Interviewer: The starting design is a nanobody against a bacterial YCII-related domain-containing protein.

Target sequence: MVPEKQLFIVVRRYGPPYDAERALEAQSEWEAHRVFMNALEAEGIVRLGGPLEGAGEVLLVFRAAEAEEIEQWLANDPWTRSGILSTTRIVPWNLRIGKIA

Starting nanobody: QVQLVESGGGVVQPGRSLRLSCAASGSTGRLIGMGWYRQAPGKQRELVASIAASTGDTNYADSVKGRFTISRDNSKNTMYLQMNSLKPEDTAVYYCYAKRRYSLSPGTYEYYDYWGQGTQVTVSS

The two are predicted to dock like this:
Amino acid sequence: MVPEKQLFIVVRRYGPPYDAERALEAQSEWEAHRVFMNALEAEGIVRLGGPLEGAGEVLLVFRAAEAEEIEQWLANDPWTRSGILSTTRIVPWNLRIGKIA
Amino acid sequence: QVQLVESGGGVVQPGRSLRLSCAASGSTGRLIGMGWYRQAPGKQRELVASIAASTGDTNYADSVKGRFTISRDNSKNTMYLQMNSLKPEDTAVYYCYAKRRYSLSPGTYEYYDYWGQGTQVTVSS
Repeated sequence: MVPEKQLFIVVRRYGPPYDAERALEAQSEWEAHRVFMNALEAEGIVRLGGPLEGAGEVLLVFRAAEAEEIEQWLANDPWTRSGILSTTRIVPWNLRIGKIA
Repeated sequence: QVQLVESGGGVVQPGRSLRLSCAASGSTGRLIGMGWYRQAPGKQRELVASIAASTGDTNYADSVKGRFTISRDNSKNTMYLQMNSLKPEDTAVYYCYAKRRYSLSPGTYEYYDYWGQGTQVTVSS
């Protein structure tokens, strides 16, 4: 039986290998990271995402059955493996206002 | 609360080996991964190697692949980094790192990082 999917808020933080003096696109393995995240979006796994201004954090909205799935998917991100990004929080999100297609 | 204590650093000649150890103590039952970072003067701290607690899967920086091996002894809560064929470029402070995951309510994960104080590795003639 396939578990019902729901929305999750996922917060990630830039880790020590991130160079704050360089543009996002100039970080090590940017292209590989971009391709990875775009694939998750194309598969409908990541619905929304982007950096939070001034906070050193990234906010993502995932569709998944459970938090462990999200952890497993993100383990394959080149930036997870290098430590440029690390997950700080995964939380089920009950969307009450607005729509996600 | 997790405390990490590194040991095994020192001064060695190029081509030699060192083995670093990291002993973890405190609330270690929820560690999901451990690893080693290093920082040379004037450079960003970089991930050297990591190991996942549940799967044992390892990850290495390209600059150390084939020369360094990460391993764990779960009975001692100790992680090791075997560093072979050392080069001057490996000179850095090496930091033990661990990640802990909490699940305070259903469906929620919160993550915390822990760092050791570092051990100096110097490779020079």

With residues numbered sequentially along each chain, not by an antibody scheme, how does it sit?

Designer: The binder's CDR3 runs along a target strand, Tyr109 and Tyr111 pairing backbones with the target's Ile90 and Thr88. Binder Arg101 and Glu110 form salt bridges with target Glu71 and Arg89. The framework rests against the target's Pro16 to Tyr18 loop and Ser82, while Asn59 in CDR2 hydrogen-bonds to target Arg81. Every structure and outcome here is computed, and none is measured.

Interviewer: Is a variant with Thr108 to Pro, Tyr109 to Phe and Tyr111 to Phe expected to bind worse?

Designer: Yes, far worse. These CDR3 substitutions leave no reliable pose. Phe111 lacks the hydroxyl for bonding to target Glu71, and proline could distort the backbone beside the strand pairing, but their effects cannot be separated.

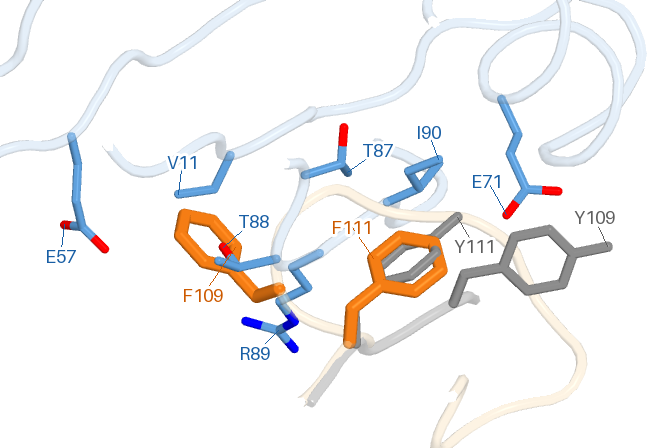
Tyr109 to Phe and Tyr111 to Phe, overlaid on the earlier pose near target Glu71 and Ile90, with old side chains gray, new ones orange and target residues blue. Only one of the repeated predictions is pictured each time, with dashes for its possible hydrogen bonds; the text goes by what most predictions agree on, which may be fewer bonds.

Interviewer: What verdict would you give Pro106 to Ile, Thr108 to Ile and Glu110 to Phe?

Designer: Unfavourable; predicted binding drops sharply. Binder Pro106 and Thr108 only graze the target strand, whereas Glu110 pairs with target Arg89. Phenylalanine cannot keep that salt bridge, which may contribute, though the variant has no dependable pose to inspect.

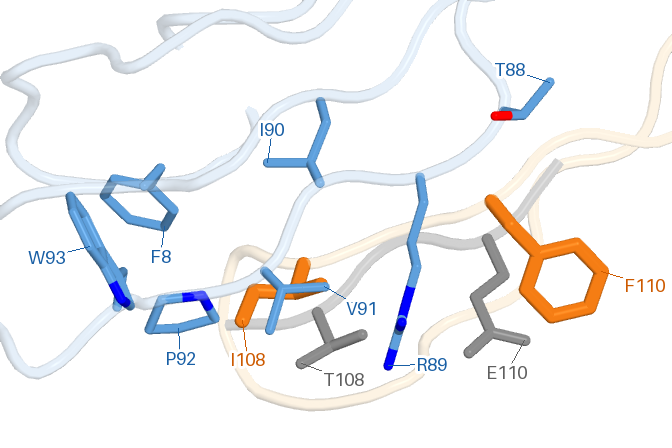
Glu110 to Phe and Thr108 to Ile, overlaid on the earlier pose near target Arg89 and Val91.

Interviewer: Do Arg101 to Asp, Gly107 to Asn and Glu110 to Leu make it bind better?

Designer: No, it is predicted to bind far worse. Binder Gly107 makes only glancing contact, but the other substitutions remove the charges that pair with target Glu71 and Arg89. With three changes and no convincing pose, none can be blamed individually.

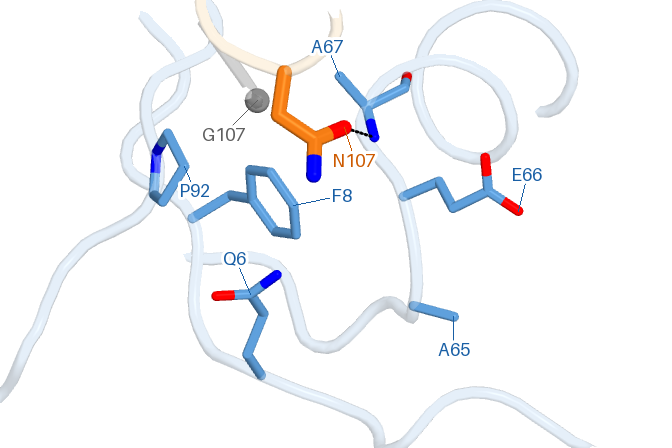
Gly107 to Asn, with target Phe8, Ala67 and Pro92.

Interviewer: By your best estimate, does Ile32 to Tyr strengthen, weaken or preserve binding?

Designer: Strengthens, by this estimate. In CDR1, isoleucine hardly reaches target Glu71, while tyrosine packs against it and adds a hydrogen bond. A longer side chain with a polar tip seems to suit that exposed acid. CDR3 also adjusts, trading some packing and gaining hydrogen bonds to target Thr87 and Glu68. This becomes the running best.

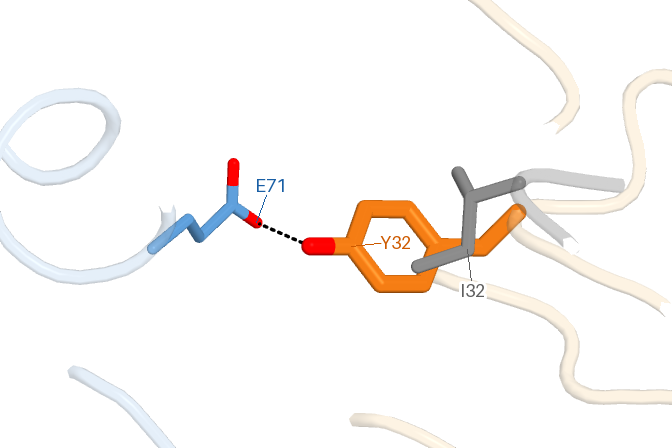
Ile32 to Tyr, with target Glu71.

Interviewer: With Tyr32 in place, is Arg101 to Glu going to bind worse?

Designer: Yes, far worse in the prediction. The binder's arginine forms a salt bridge with target Glu71, and glutamate would put like charges together. That plausibly explains why no trustworthy pose emerges.

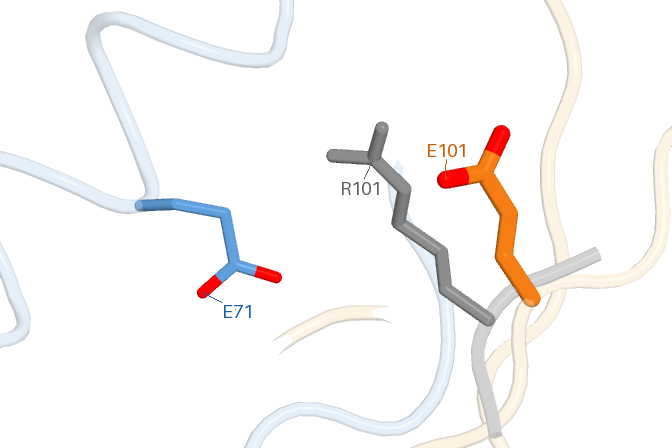
Arg101 to Glu, with target Glu71.

Interviewer: Your verdict on Lys99 to Arg, Tyr109 to Ala and Asp113 to Thr?

Designer: Unfavourable; computed binding falls steeply, with no settled pose. In the running best, Lys99 bonds to the backbone of target Thr87, Asp113 brushes Ser86, and Tyr109 covers the helix at Ala67, Glu68 and Glu71. Losing that ring is a reasonable suspect, although it is not isolated here.

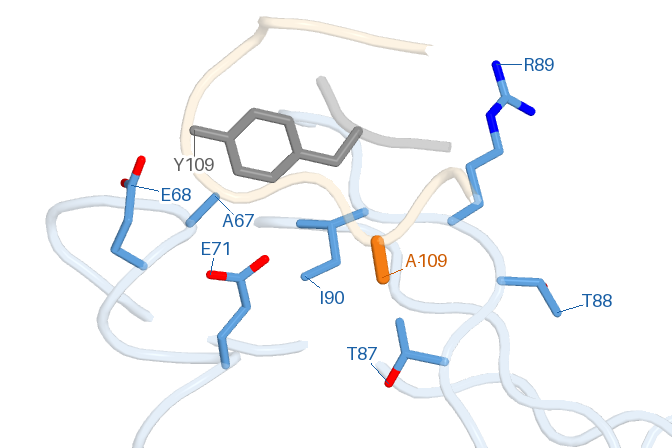
Tyr109 to Ala, overlaid on the earlier pose near target Ala67, Glu68 and Glu71.

Interviewer: Does Gly107 to Thr improve binding?

Designer: No, it is modelled as worse. Threonine packs against target Phe8 and Pro92, which glycine only skims, and binder Pro106 gains a backbone bond to Ala67. However, binder Tyr109 loses its hydrogen bond to Glu68, and Glu110 and Tyr111 lose packing against Arg89. The branched side chain may gain its contacts by displacing the loop.

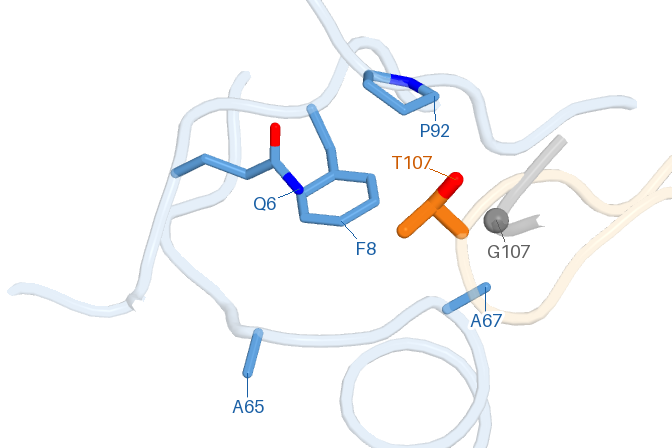
Gly107 to Thr, with target Phe8, Ala67 and Pro92.

Interviewer: Would you estimate that Tyr32 to Asp strengthens, weakens or preserves binding?

Designer: Weakens, by this estimate. Tyrosine's packing and hydrogen bond with target Glu71 disappear, and aspartate finds no lasting contact. Several CDR3 contacts that arrived with Tyr32 go too. Aspartate is probably too short, and its charge is a poor match for a glutamate.

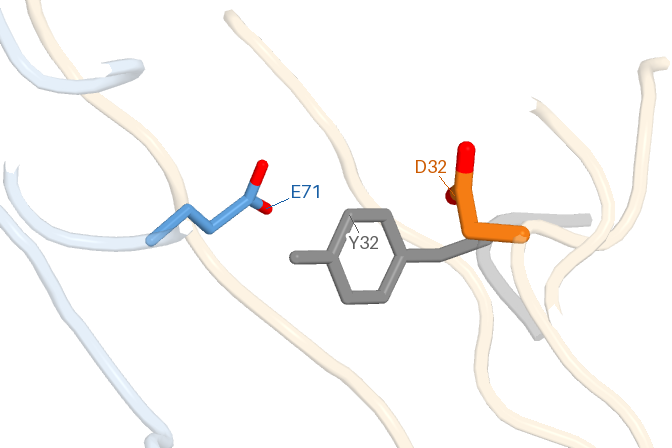
Tyr32 to Asp, with target Glu71.

Interviewer: Is Tyr111 to Trp going to bind worse?

Designer: Yes, the prediction is far worse. Binder Tyr111 lies along the target strand from Thr87 to Ile90 and hydrogen-bonds to Glu71 on the helix. Tryptophan yields no credible pose, perhaps because it is bulkier and lacks the hydroxyl. Being aromatic is apparently not enough.

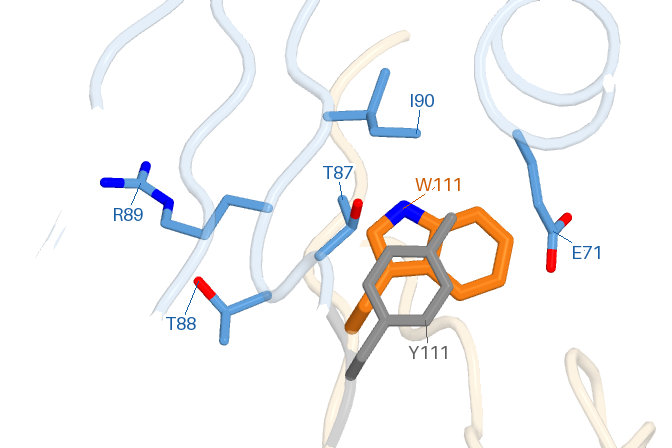
Tyr111 to Trp, with target Glu71 and Thr87 to Ile90.

Interviewer: How do you judge Thr108 to Ile on its own?

Designer: Unfavourable; predicted binding goes down a long way. The binder's threonine packs against target Val91, and isoleucine keeps that contact while adding Pro92. The contacts do not explain the drop.

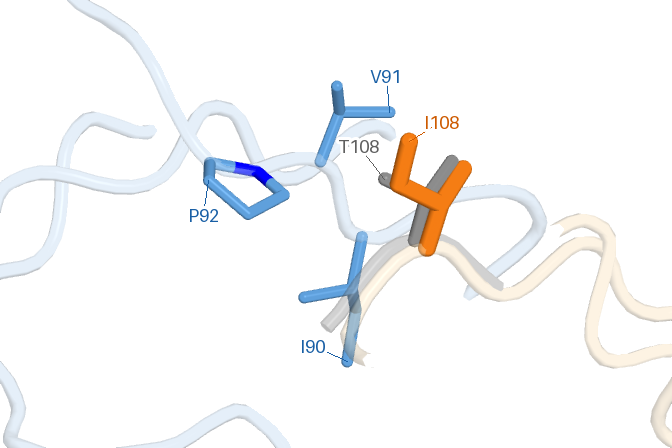
Thr108 to Ile, with target Val91 and Pro92.

Interviewer: Does Arg101 to Gly help binding?

Designer: No, it is expected to bind far worse. The salt bridge partner for target Glu71 is gone, and the pose becomes uncertain. Glycine introduces no repelling charge, so together with the glutamate variant, this suggests that the arginine itself matters.

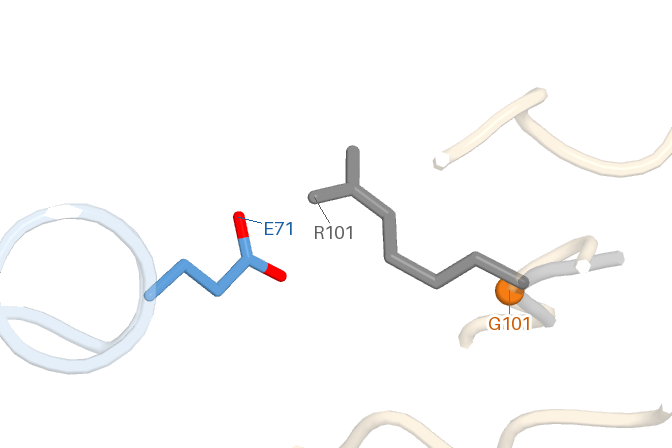
Arg101 to Gly, with target Glu71.

Interviewer: What is your estimate for Gly107 to Asn alone: stronger, weaker or unchanged?

Designer: Stronger, by this estimate. Where glycine scarcely touches, asparagine packs against target Phe8, Glu66, Ala67 and Pro92, and hydrogen-bonds to the Ala67 backbone. Its amide may fit this junction of helix and strands better than branched threonine. The earlier loss with Asn107 therefore probably comes from the accompanying substitutions. This is the new running best.

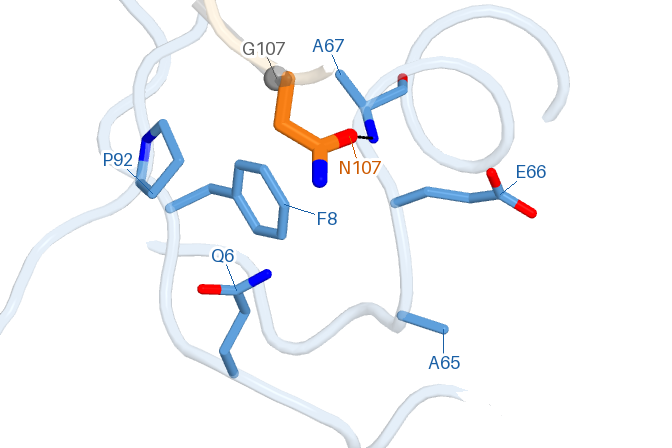
Gly107 to Asn, with target Phe8, Glu66, Ala67 and Pro92.

Interviewer: On top of Tyr32 and Asn107, is Lys99 to Gln going to bind worse?

Designer: No, it is predicted to bind about equally. In this design the lysine only brushes target Ser86 and Thr87, while glutamine hydrogen-bonds to the Thr87 backbone. That bond brings no clear gain, so the running best keeps lysine.

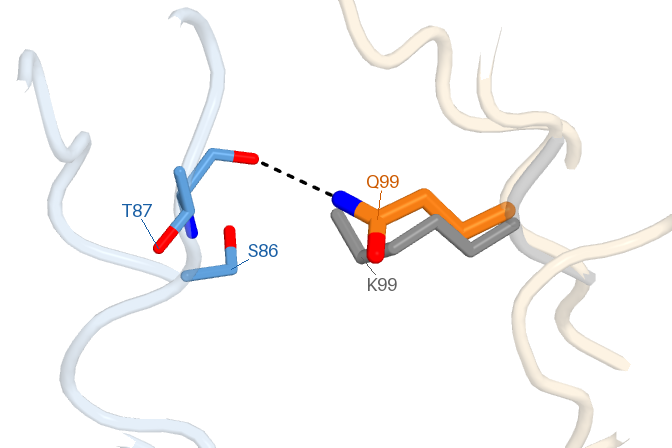
Lys99 to Gln, with target Ser86 and Thr87.

Interviewer: What verdict do Tyr109 to Glu, Glu110 to Thr and Asp113 to Ser get?

Designer: Unfavourable; modelled binding falls heavily, and no pose is dependable. Binder Glu109 would replace a packing ring with an acid near target Glu68 and Glu71, and Thr110 cannot form the salt bridge to Arg89. Asp113 has only a faint contact with Ser86 to lose. The first two look likelier causes, but neither is isolated.

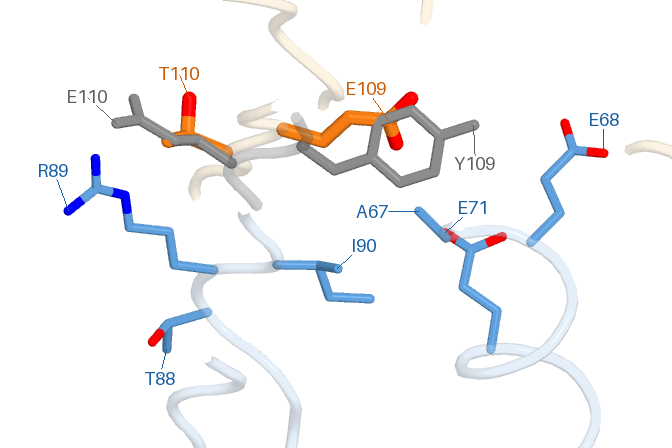
Tyr109 to Glu and Glu110 to Thr, overlaid on the earlier pose near target Glu68, Glu71 and Arg89.

Interviewer: Do Gly33 to Leu, Lys99 to Gln and Ser105 to Gly make it bind better?

Designer: Yes, predicted binding goes up. Binder Gln99 again bonds to the backbone of target Thr87, but that substitution is neutral alone. Position 33 in CDR1 and position 105 in CDR3 make no steady target contact before or after. They might influence loop shape, though the contacts leave the gain unexplained. All three carry forward into the running best.

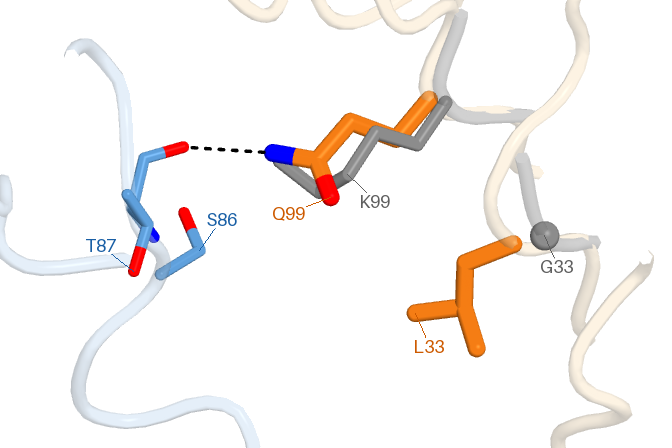
Lys99 to Gln and Gly33 to Leu, with target Ser86 and Thr87.

Interviewer: Your best estimate for Tyr109 to Val: does it strengthen, weaken or preserve binding?

Designer: Weakens, by this estimate. Valine retains the backbone pairing with target Ile90, but loses tyrosine's packing on Ala67, Glu68 and Glu71 and its hydrogen bond to Glu68. It seems able to continue the strand, yet too short to cover the helix.

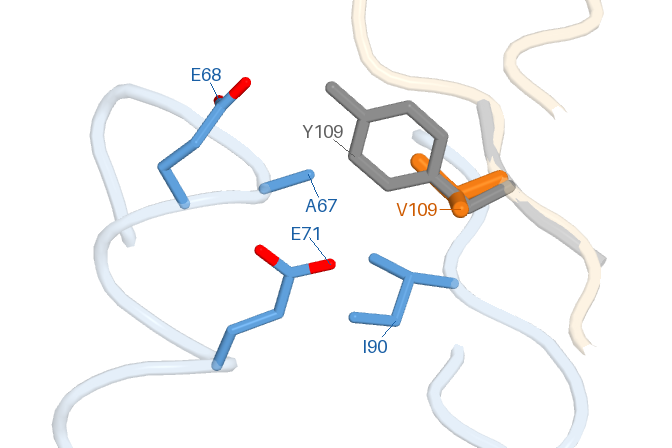
Tyr109 to Val, with target Ala67, Glu68, Glu71 and Ile90.

Interviewer: Which design comes out best overall?

Designer: The one combining Ile32 to Tyr, Gly33 to Leu, Lys99 to Gln, Ser105 to Gly and Gly107 to Asn. It is predicted to bind far better than the start, with a confidently modelled interface.

Final sequence: QVQLVESGGGVVQPGRSLRLSCAASGSTGRLYLMGWYRQAPGKQRELVASIAASTGDTNYADSVKGRFTISRDNSKNTMYLQMNSLKPEDTAVYYCYAQRRYSLGPNTYEYYDYWGQGTQVTVSS

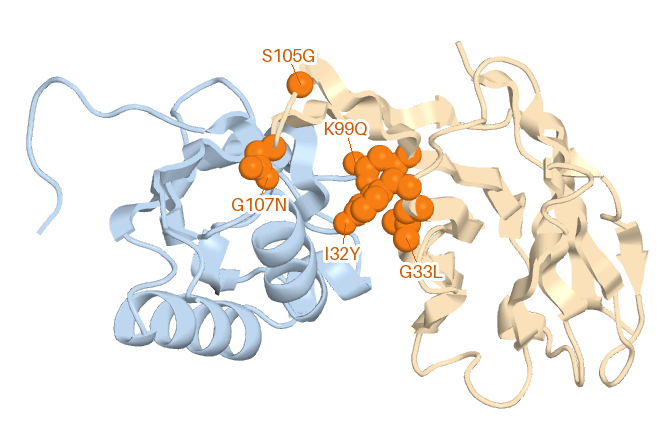
The whole final complex, with the target pale blue, the binder pale orange and side chains that differ from the start as orange spheres.

Interviewer: So what does this target want from a binder?

Designer: The predictions favour a CDR3 that pairs with the target strand at Thr88 and Ile90 while covering the neighbouring helix, using tyrosines at binder positions 109 and 111. Target Glu71 is the hub, met by the positive charge of Arg101, the hydroxyl of Tyr111 and the ring of Tyr32. Binder position 107 favours asparagine, whose amide can reach the Ala67 backbone, and 108 favours threonine over isoleucine. Position 99 accepts lysine or glutamine.

The final model also has binder Asp113 paired with target Arg13, and retains the framework and CDR2 contacts around Pro16 to Tyr18, Arg81 and Ser82, though no variant tests these individually. Keeping Glu110 is prudent, but it only ever changes alongside other residues.

The predictions argue against acids facing Glu71, removing Arg101, shrinking Tyr109 or enlarging Tyr111. They also caution against trusting extra packing by itself, since Thr107 and Ile108 both add some and are still predicted to bind worse.